# Editing an antibody against the ATP synthase epsilon chain

The target was the ATP synthase epsilon chain from Planctomycetota: MAQSKGIELVVVTPERQVLSQTVHSVVIPAHDGELGVLPGRASLMCELGIGQLRYSDAAGEHRLFIDGGFAQVHQNSVAVLTTRALSSGEITDDLIRGEESAESGAAARPAAQRQLAHRRVSVMRALRPTRR

The starting antibody Fv, with heavy and light chains each numbered sequentially: VH: QVQLVQSGAEVKKPGSSVKVSCKAFGGSISDLYLSWVRQAPGQGLEWMGRIIPMIGITNYAQKFQGRVTLIADKSTNTAYMELSSLRSEDTAVYYCAGVLIGRSWTGLTIWGQGTMVTVSS VL: DIQMTQSPSSLSASVGDRVTITCRASQGISDFLAWYQQKPEKAPKSLIYAADTLQSGVPSRFSGSGSGTDFTLTISSLQPEDFATYYCQQLSSVPRTFGGGTKVEIK

Here is the predicted structure of the unmutated complex.
């Protein structure tokens, strides 16, 4: 059997530890694009954008909504520190409607804030489970 | 090679607290994931909790939530496990055990020698 | 929490015997499983990680297999120094639960 490698993935918000799991792969939503975790000797601290954190285990691929923050990547260890992390099952129609209301209310705000609100809605919609 | 050396045996009364130390030699505790595992006489291994000293994150088994506190002191290169409200069933050998950051999937590869804590009237 | 069920709880064997110990997880843990050997009054020693990979210095008579929920440790030809208690541990999620142990005794 081919050797399996593990990555320790920890996802934390100010309120709770959302995830603490050994996984096979991680892709983080860095502010300037997606970053796959690679083995290395030095710590990397990177700023996160609004996007999806993807990780995989034997059950398949999993995704979390990430609302900015920072990630520390050190060898096969990833710590994600974010204000909000939501699984696809936690993203409800009510939550999206609330974010849409904030997007509409942001029309009286700077263009950058409106873009962030729009991006949250877009990422949340992409993460909702599809009907099968 | 990192080595973990624990404090000596303790005898405690019910209702008191115990604080077991675990000092690292040959490397920094900031390079480790550290777990605490206990073993009551004649019984199996019981995972109590883990600390990730580099980022200060702890995890506790539900059974010990509220009674156990894990601490890492980087300045003395020493980890501590404090267990409060001791009961006779807390009589056990307490191990600190670790693994290098980045190799957590390989299990607990570095073990302290264990600390016997006896809780009796 | 993931429960780890280890069987048998004890067994008796002779030098040269093939010994098989099983460990079952209450839910899938991929191959994130370690095996430990513990002798009386000693700290556990890591034997196997990732279900089937020997730690450095572990004799080749030890082997592991399994993925998902069902795992096996095998000692192909038991030696006198192998009489010990063996534990599995899942490393998939916190808490990092151990199996109940299997004591291997001389017959």
């Amino acid at each position: 059997m081919a050797q399996s490698k593990g990555i320790e993935l920890v996802v934390v918000t100010p309120e709770r530890q959302v995830l603490s799991q050994t996984v096979h792969s991680v892709v983080i939503p860095a502010h300037d694009g997606e970053l796959g975790v690679l083995p290395g000797r030095a710590s990397l601290m990177c700023e996160l954008g609004i996007g999806q954190l993807r990780y995989s285990d034997a059950a398949g691929e999993h995704r979390l909504f990430i609302d900015g923050g920072f990630a520390q990547v050190h060898q096969n260890s990833v710590a994600v520190l974010t204000t909000r992390a939501l699984s696809s099952g936690e993203i409800t129609d009510d939550l999206i409607r609330g974010e849409e209301s904030a997007e509409s209310g942001a029309a009286a705000r700077p263009a950058a804030q409106r873009q962030l609100a729009h991006r949250r809605v877009s990422v949340m919609r992409a993460l909702r489970p599809t009907r099968r | 090679q990192v080595q973990l050396v624990q404090s000596g045996a303790e005898v405690k009364k019910p209702g008191s607290s115990v604080k077991v130390s675990c000092k690292a030699f040959g490397g920094s505790i900031s390079d480790l994931y550290l777990s605490w595992v206990r073993q009551a006489p004649g019984q199996g291994l019981e995972w109590m909790g883990r600390i990730i000293p580099m980022i200060g994150i702890t995890n506790y088994a539900q059974k010990f939530q509220g009674r156990v506190t894990l601490i890492a002191d980087k300045s003395t290169n020493t980890a501590y496990m404090e267990l409060s409200s001791l009961r006779s069933e807390d009589t056990a050998v307490y191990y600190c055990a670790g693994v290098l950051i980045g190799r957590s999937w390989t299990g607990l590869t570095i073990w302290g020698q264990g600390t016997m804590v006896t809780v009796s009237s | 929490d993931i429960q780890m069920t280890q069987s048998p709880s004890s067994l008796s064997a002779s030098v040269g015997d093939r010994v098989t110990i099983t460990c079952r997880a209450s839910q899938g843990i991929s191959d994130f499983l370690a095996w430990y050997q513990q002798k009386p009054e000693k700290a556990p020693k890591s034997l196997i990680y990732a279900a089937d990979t020997l730690q450095s210095g572990v004799p080749s008579r030890f082997s592991g297999s399994g993925s998902g929920t069902d795992f096996t440790l095998t000692i192909s030809s038991l030696q006198p120094e192998d009489f010990a208690t063996y534990y599995c541990q899942q490393l998939s999620s916190v808490p990092r639960t151990f199996g109940g142990g299997t004591k291997v005794e001389i017959k």

All structures and binding effects here came from computation, and none was measured.

## Mutant 1

Binding after heavy Met54 to Leu, light Asp31 to Asn and light Phe32 to Trp was predicted to be about the same. In CDR-H2, heavy Leu54 packed against target His74, which methionine had only grazed. In CDR-L1, light Asn31 lost a hydrogen bond to target Ser4, while light Trp32 covered much the same patch as phenylalanine. Small gains and losses may have cancelled, and the starting design stayed.

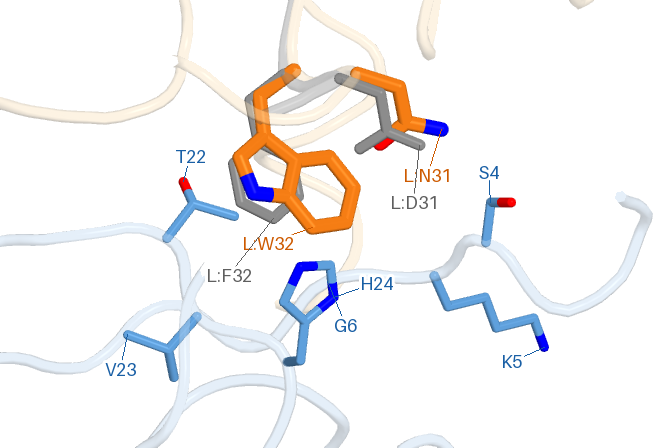
Light Phe32 to Trp and Asp31 to Asn near target Ser4, Gly6, Thr22 and His24, with old side chains gray, new ones orange and target residues blue. Each close-up shows one of several predicted models, with close polar atoms joined by dashes; some don't hold up in repeat predictions, and the text doesn't count them.

## Mutant 2

Heavy Arg50 to Tyr brought a predicted loss of affinity and was dropped. This CDR-H2 arginine had formed a salt bridge with target Glu8 and a hydrogen bond with target Ser20. The mutant had no reliable pose, perhaps because this version of the antibody depended on that charge pair, which neutral tyrosine could not supply.

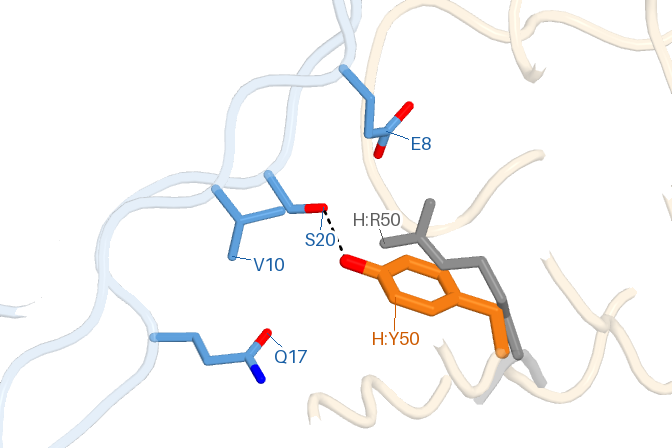
Heavy Arg50 to Tyr with target Glu8, Val10, Gln17 and Ser20.

## Mutant 3

With heavy Trp105 to Leu, light Ser30 to Asp and light Phe32 to Trp, the antibody was predicted to bind far worse, and the edits were discarded. No dependable pose emerged. Heavy Trp105 in CDR-H3 had lain against target Ser4, Lys5 and Gly6, hydrogen bonding to the Gly6 backbone. Leucine has neither its broad ring nor its donor. Light Ser30's bond to target His24 was also at stake, so the blame could not be assigned, though light Trp32 had been tolerated in mutant 1.

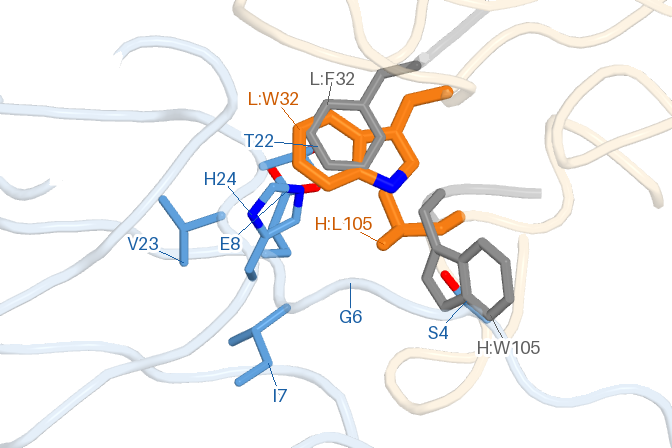
Light Phe32 to Trp and heavy Trp105 to Leu near target Ser4, Gly6, Thr22 and His24.

## Mutant 4

Light Leu91 to Val and Ser92 to Leu gave a mutant expected to associate far less readily, and it was set aside. Both original CDR-L3 residues had hydrogen bonded to target Thr22 through their backbones. The new side chains may have distorted the loop, but the pose was too uncertain to tell.

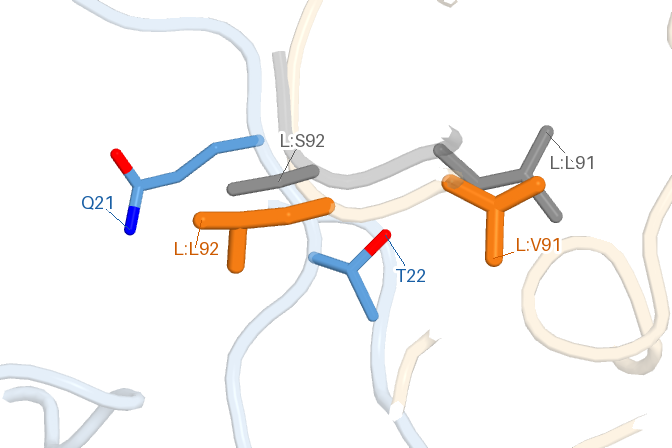
Light Leu91 to Val and Ser92 to Leu with target Gln21 and Thr22.

## Mutant 5

Under light Leu91 to Ile and Arg96 to Asp, predicted binding was far worse, with no trustworthy pose, so neither was kept. Light Arg96 in CDR-L3 had made a salt bridge with target Glu8, and aspartate would probably repel that acid. Isoleucine might also have disturbed the backbone bond to target Thr22.

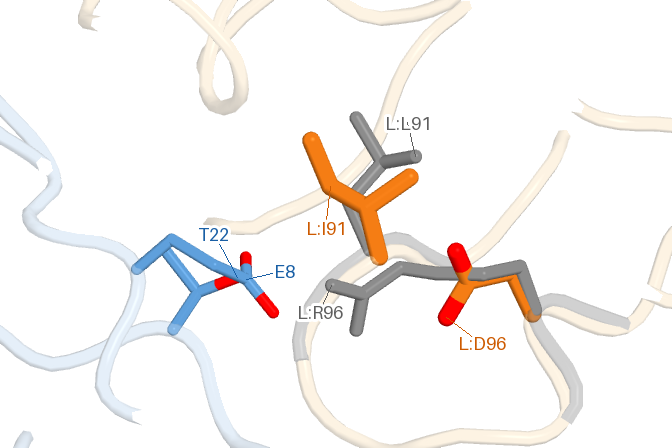
Light Leu91 to Ile and Arg96 to Asp, laid onto the earlier design's pose beside target Glu8 and Thr22.

## Mutant 6

Heavy Tyr33 to Gly with light Tyr49 to Pro was computed to be roughly neutral for binding and was not adopted. Glycine in CDR-H1 gave up packing against target Glu8 and a hydrogen bond to target Ser77. Light position 49, in the framework, made no lasting contact either way. New hydrogen bonds may have compensated: heavy Gly102 to target Gln75, heavy Ser104 to target Ser77, and light Arg96 to target Thr22.

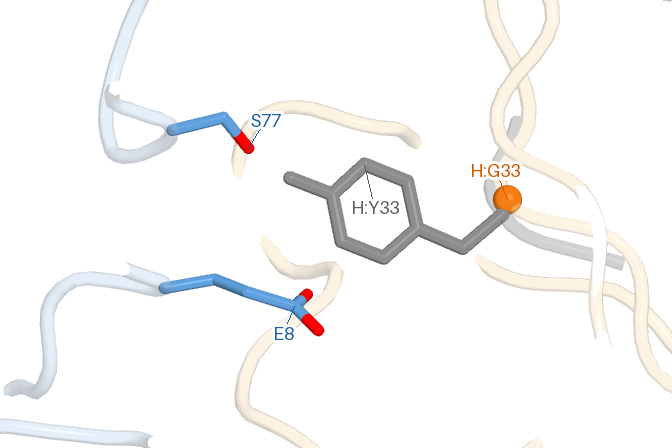
Heavy Tyr33 to Gly with target Glu8 and Ser77.

## Mutant 7

Binding after heavy Arg50 to Met and light Arg96 to Glu was predicted to be far weaker, and the starting design remained. The pair removed both salt bridges to target Glu8 and introduced a like charge, which plausibly explained why no convincing pose appeared.

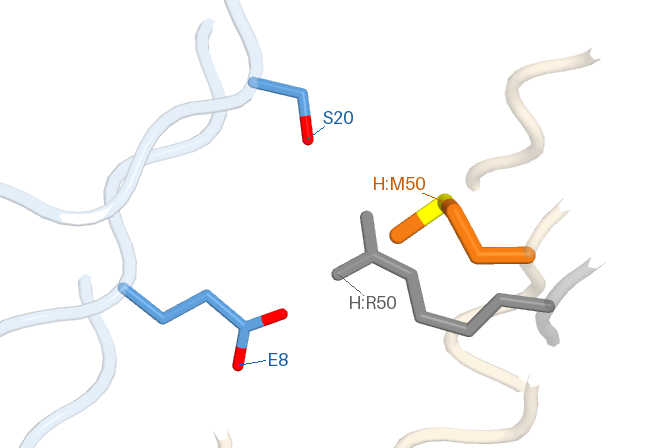
Heavy Arg50 to Met with target Glu8 and Ser20.

## Mutant 8

Heavy Ile55 to Trp brought a predicted gain in affinity and became the best design so far. Isoleucine in CDR-H2 had only brushed target Gln72 and Ala79. Tryptophan packed across the target's strand residues Gln72, Ser77, Val78 and Ala79, and hydrogen bonded to Gln72. A large ring with a donor apparently suited this underused, partly polar surface.

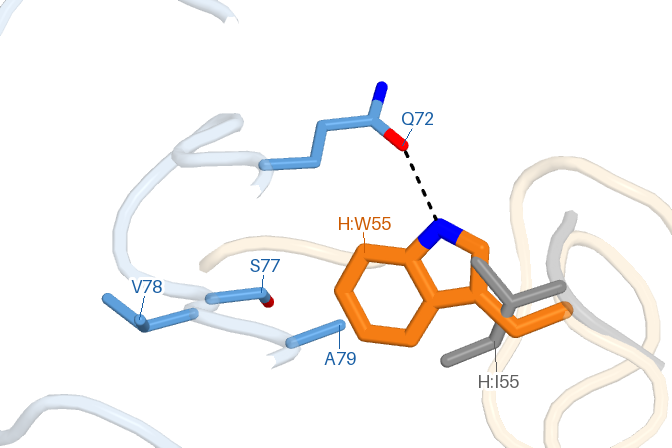
Heavy Ile55 to Trp with target Gln72, Ser77, Val78 and Ala79.

## Mutant 9

With heavy Ile101 to Leu, light Gly28 to Lys and light Ser93 to Tyr, predicted binding rose above the best design so far, and all three were carried forward. Heavy Leu101 in CDR-H3 packed against target Gln75 instead of His74. Light Tyr93 rested on target Gln21, where serine had only skimmed target Ser20, and light Lys28 just reached target Ala58. Broader packing may have helped, though no edit was tested alone.

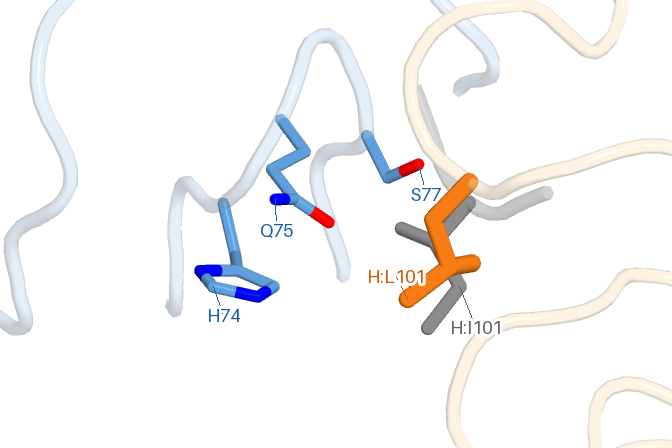
Heavy Ile101 to Leu with target His74, Gln75 and Ser77.

## Mutant 10

Light Asp52 to Gly and Leu91 to Tyr gave a mutant expected to associate less readily, and both were dropped. Light Gly52 in CDR-L2 lost only a faint touch on target Gln3, and light Tyr91 kept the backbone bond to target Thr22. The cost may have been indirect, since heavy Leu101 stopped packing against target Gln75 and light Phe32 left target Lys5.

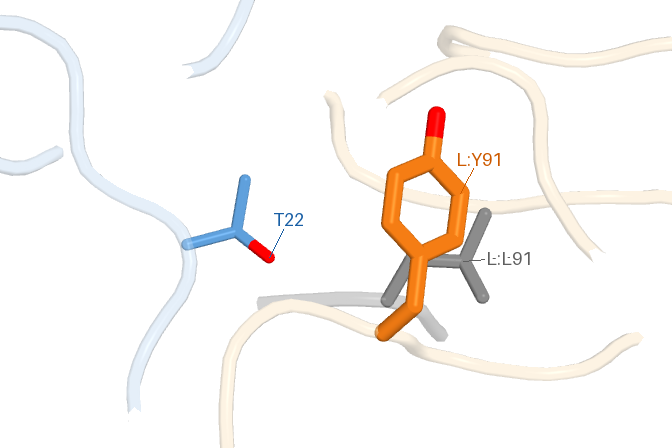
Light Leu91 to Tyr with target Thr22.

## Mutant 11

Under heavy Arg50 to Tyr and Met54 to Phe, predicted binding was better, making this the best design so far. Heavy Tyr50 gave up the salt bridge to target Glu8 but hydrogen bonded to target Gln17 and Ser20 and packed against the latter. Heavy Phe54 kept methionine's contact with target His74, which heavy Trp55 now reached too, and heavy Asp31 gained a bond to target Gln75.

The same tyrosine had hurt in mutant 2. Heavy Phe54 or the edits adopted since then may have provided enough support to make that salt bridge dispensable.

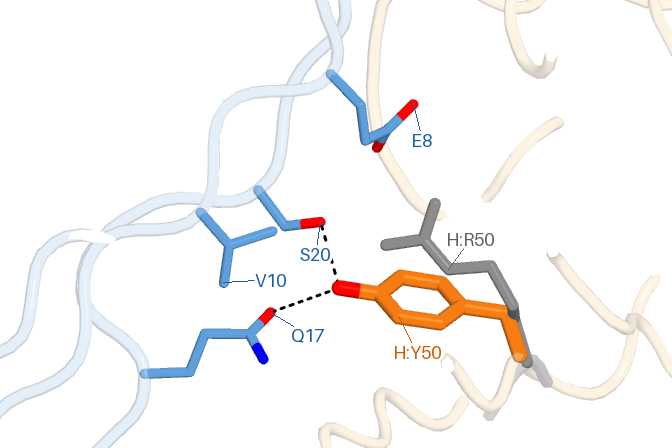
Heavy Arg50 to Tyr with target Glu8, Val10, Gln17 and Ser20.

## Mutant 12

Heavy Tyr33 to Gly, alone this time, was computed to destabilize binding greatly and was discarded. Its packing against target Glu8 vanished, and heavy Tyr50 gained a bond to Glu8 while losing its bond to target Gln17 and its packing on target Ser20. Glycine had been tolerated in mutant 6, with heavy Arg50 present, so the ring may have mattered more once that arginine was gone.

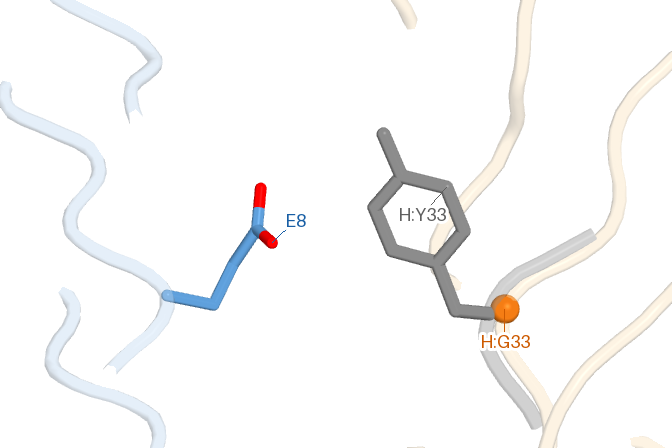
Heavy Tyr33 to Gly with target Glu8.

## Mutant 13

Binding after heavy Asp31 to Gln and Tyr50 to Arg was predicted to be weaker, so neither stayed. Heavy Arg50 restored the salt bridge to target Glu8 but lacked tyrosine's bond to target Gln17. Heavy Gln31 in CDR-H1 lost the bond to target Gln75, and heavy Trp55 left target His74. The recovered charge pair apparently did not outweigh these combined losses.

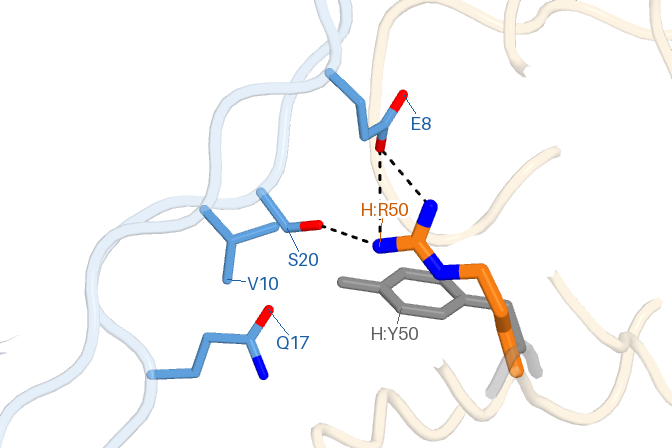
Heavy Tyr50 to Arg with target Glu8, Val10, Gln17 and Ser20.

## Mutant 14

Heavy Thr109 to Asp and light Val94 to Thr brought a predicted affinity gain, and both were kept. Threonine is about valine's size but carries a hydroxyl, so light Thr94 in CDR-L3 retained the packing against target Ser20 while adding hydrogen bonds to its side chain and backbone. That seemed the likelier cause, since heavy position 109 made no stable contact before or after, though the edits were never separated.

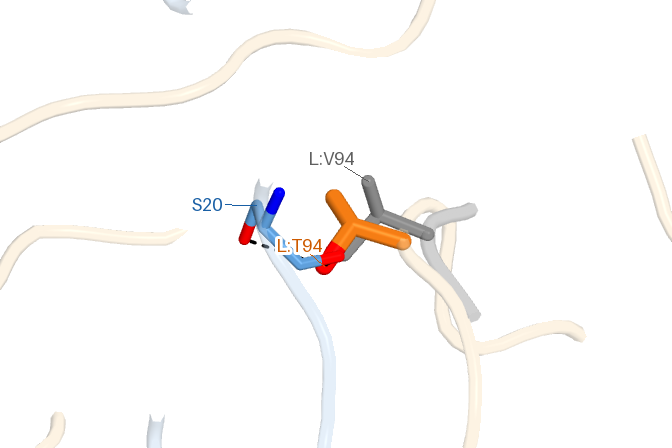
Light Val94 to Thr with target Ser20.

## Mutant 15

With heavy Tyr50 to His and light Leu91 to Arg, predicted binding fell below the best design so far, and both were dropped. Heavy His50 lost the bonds to target Gln17 and Ser20, probably for lack of reach. Light Arg91 preserved the backbone bond to target Thr22, but elsewhere heavy Trp55 lost its bond to target Gln72.

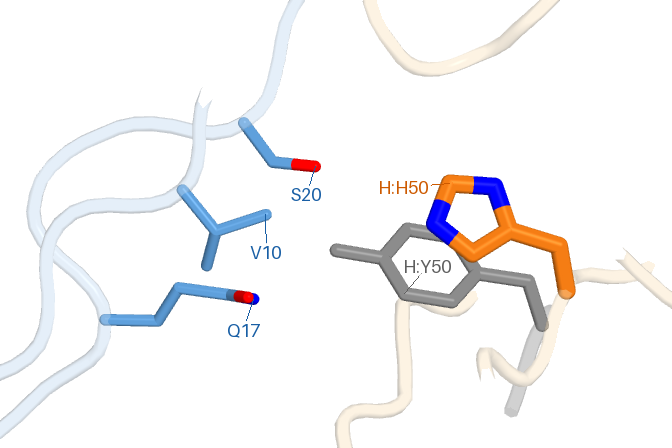
Heavy Tyr50 to His with target Val10, Gln17 and Ser20.

## What the target wants from a binder

Mutant 14 was the best overall, predicted to bind far better than the start, with a confidently modelled interface. It carried the edits from mutants 8, 9, 11 and 14: VH: QVQLVQSGAEVKKPGSSVKVSCKAFGGSISDLYLSWVRQAPGQGLEWMGYIIPFWGITNYAQKFQGRVTLIADKSTNTAYMELSSLRSEDTAVYYCAGVLLGRSWTGLDIWGQGTMVTVSS VL: DIQMTQSPSSLSASVGDRVTITCRASQKISDFLAWYQQKPEKAPKSLIYAADTLQSGVPSRFSGSGSGTDFTLTISSLQPEDFATYYCQQLSYTPRTFGGGTKVEIK

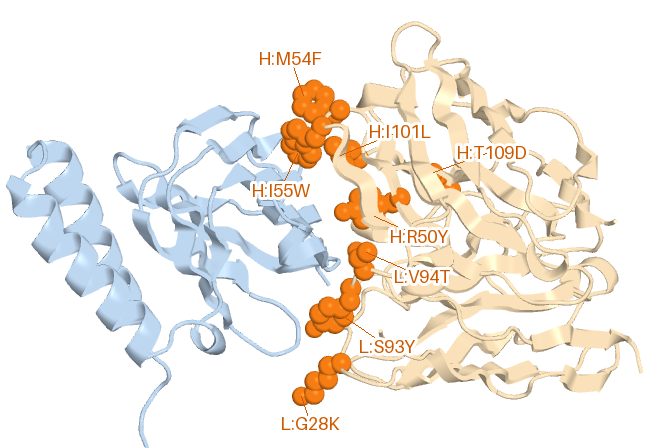
The final complex, with the target pale blue, the antibody pale orange and side chains that differ from the start as orange spheres.

The predictions favored a large aromatic at heavy 55, where tryptophan covered the target surface from Gln72 to Ala79 and gave the only gain traced to a single edit. Heavy Phe54 and Leu101 packed nearby. Around target Gln17 and Ser20, they favored hydroxyl-bearing side chains, heavy Tyr50 and light Thr94, although the tyrosine helped only alongside other edits.

At target Glu8, they favored a positive charge at light 96 and, in the later designs, the ring of heavy Tyr33. Heavy Trp105 and light Phe32 covered the target's N-terminal loop, while the backbone of light Leu91 and Ser92 held target Thr22.

The predictions argued against acids at light 96, and against shrinking heavy Tyr33 once heavy Arg50 was gone. Every mutant that replaced light Leu91 or heavy Trp105 also fared worse, always in combination, so those residues looked safest left alone.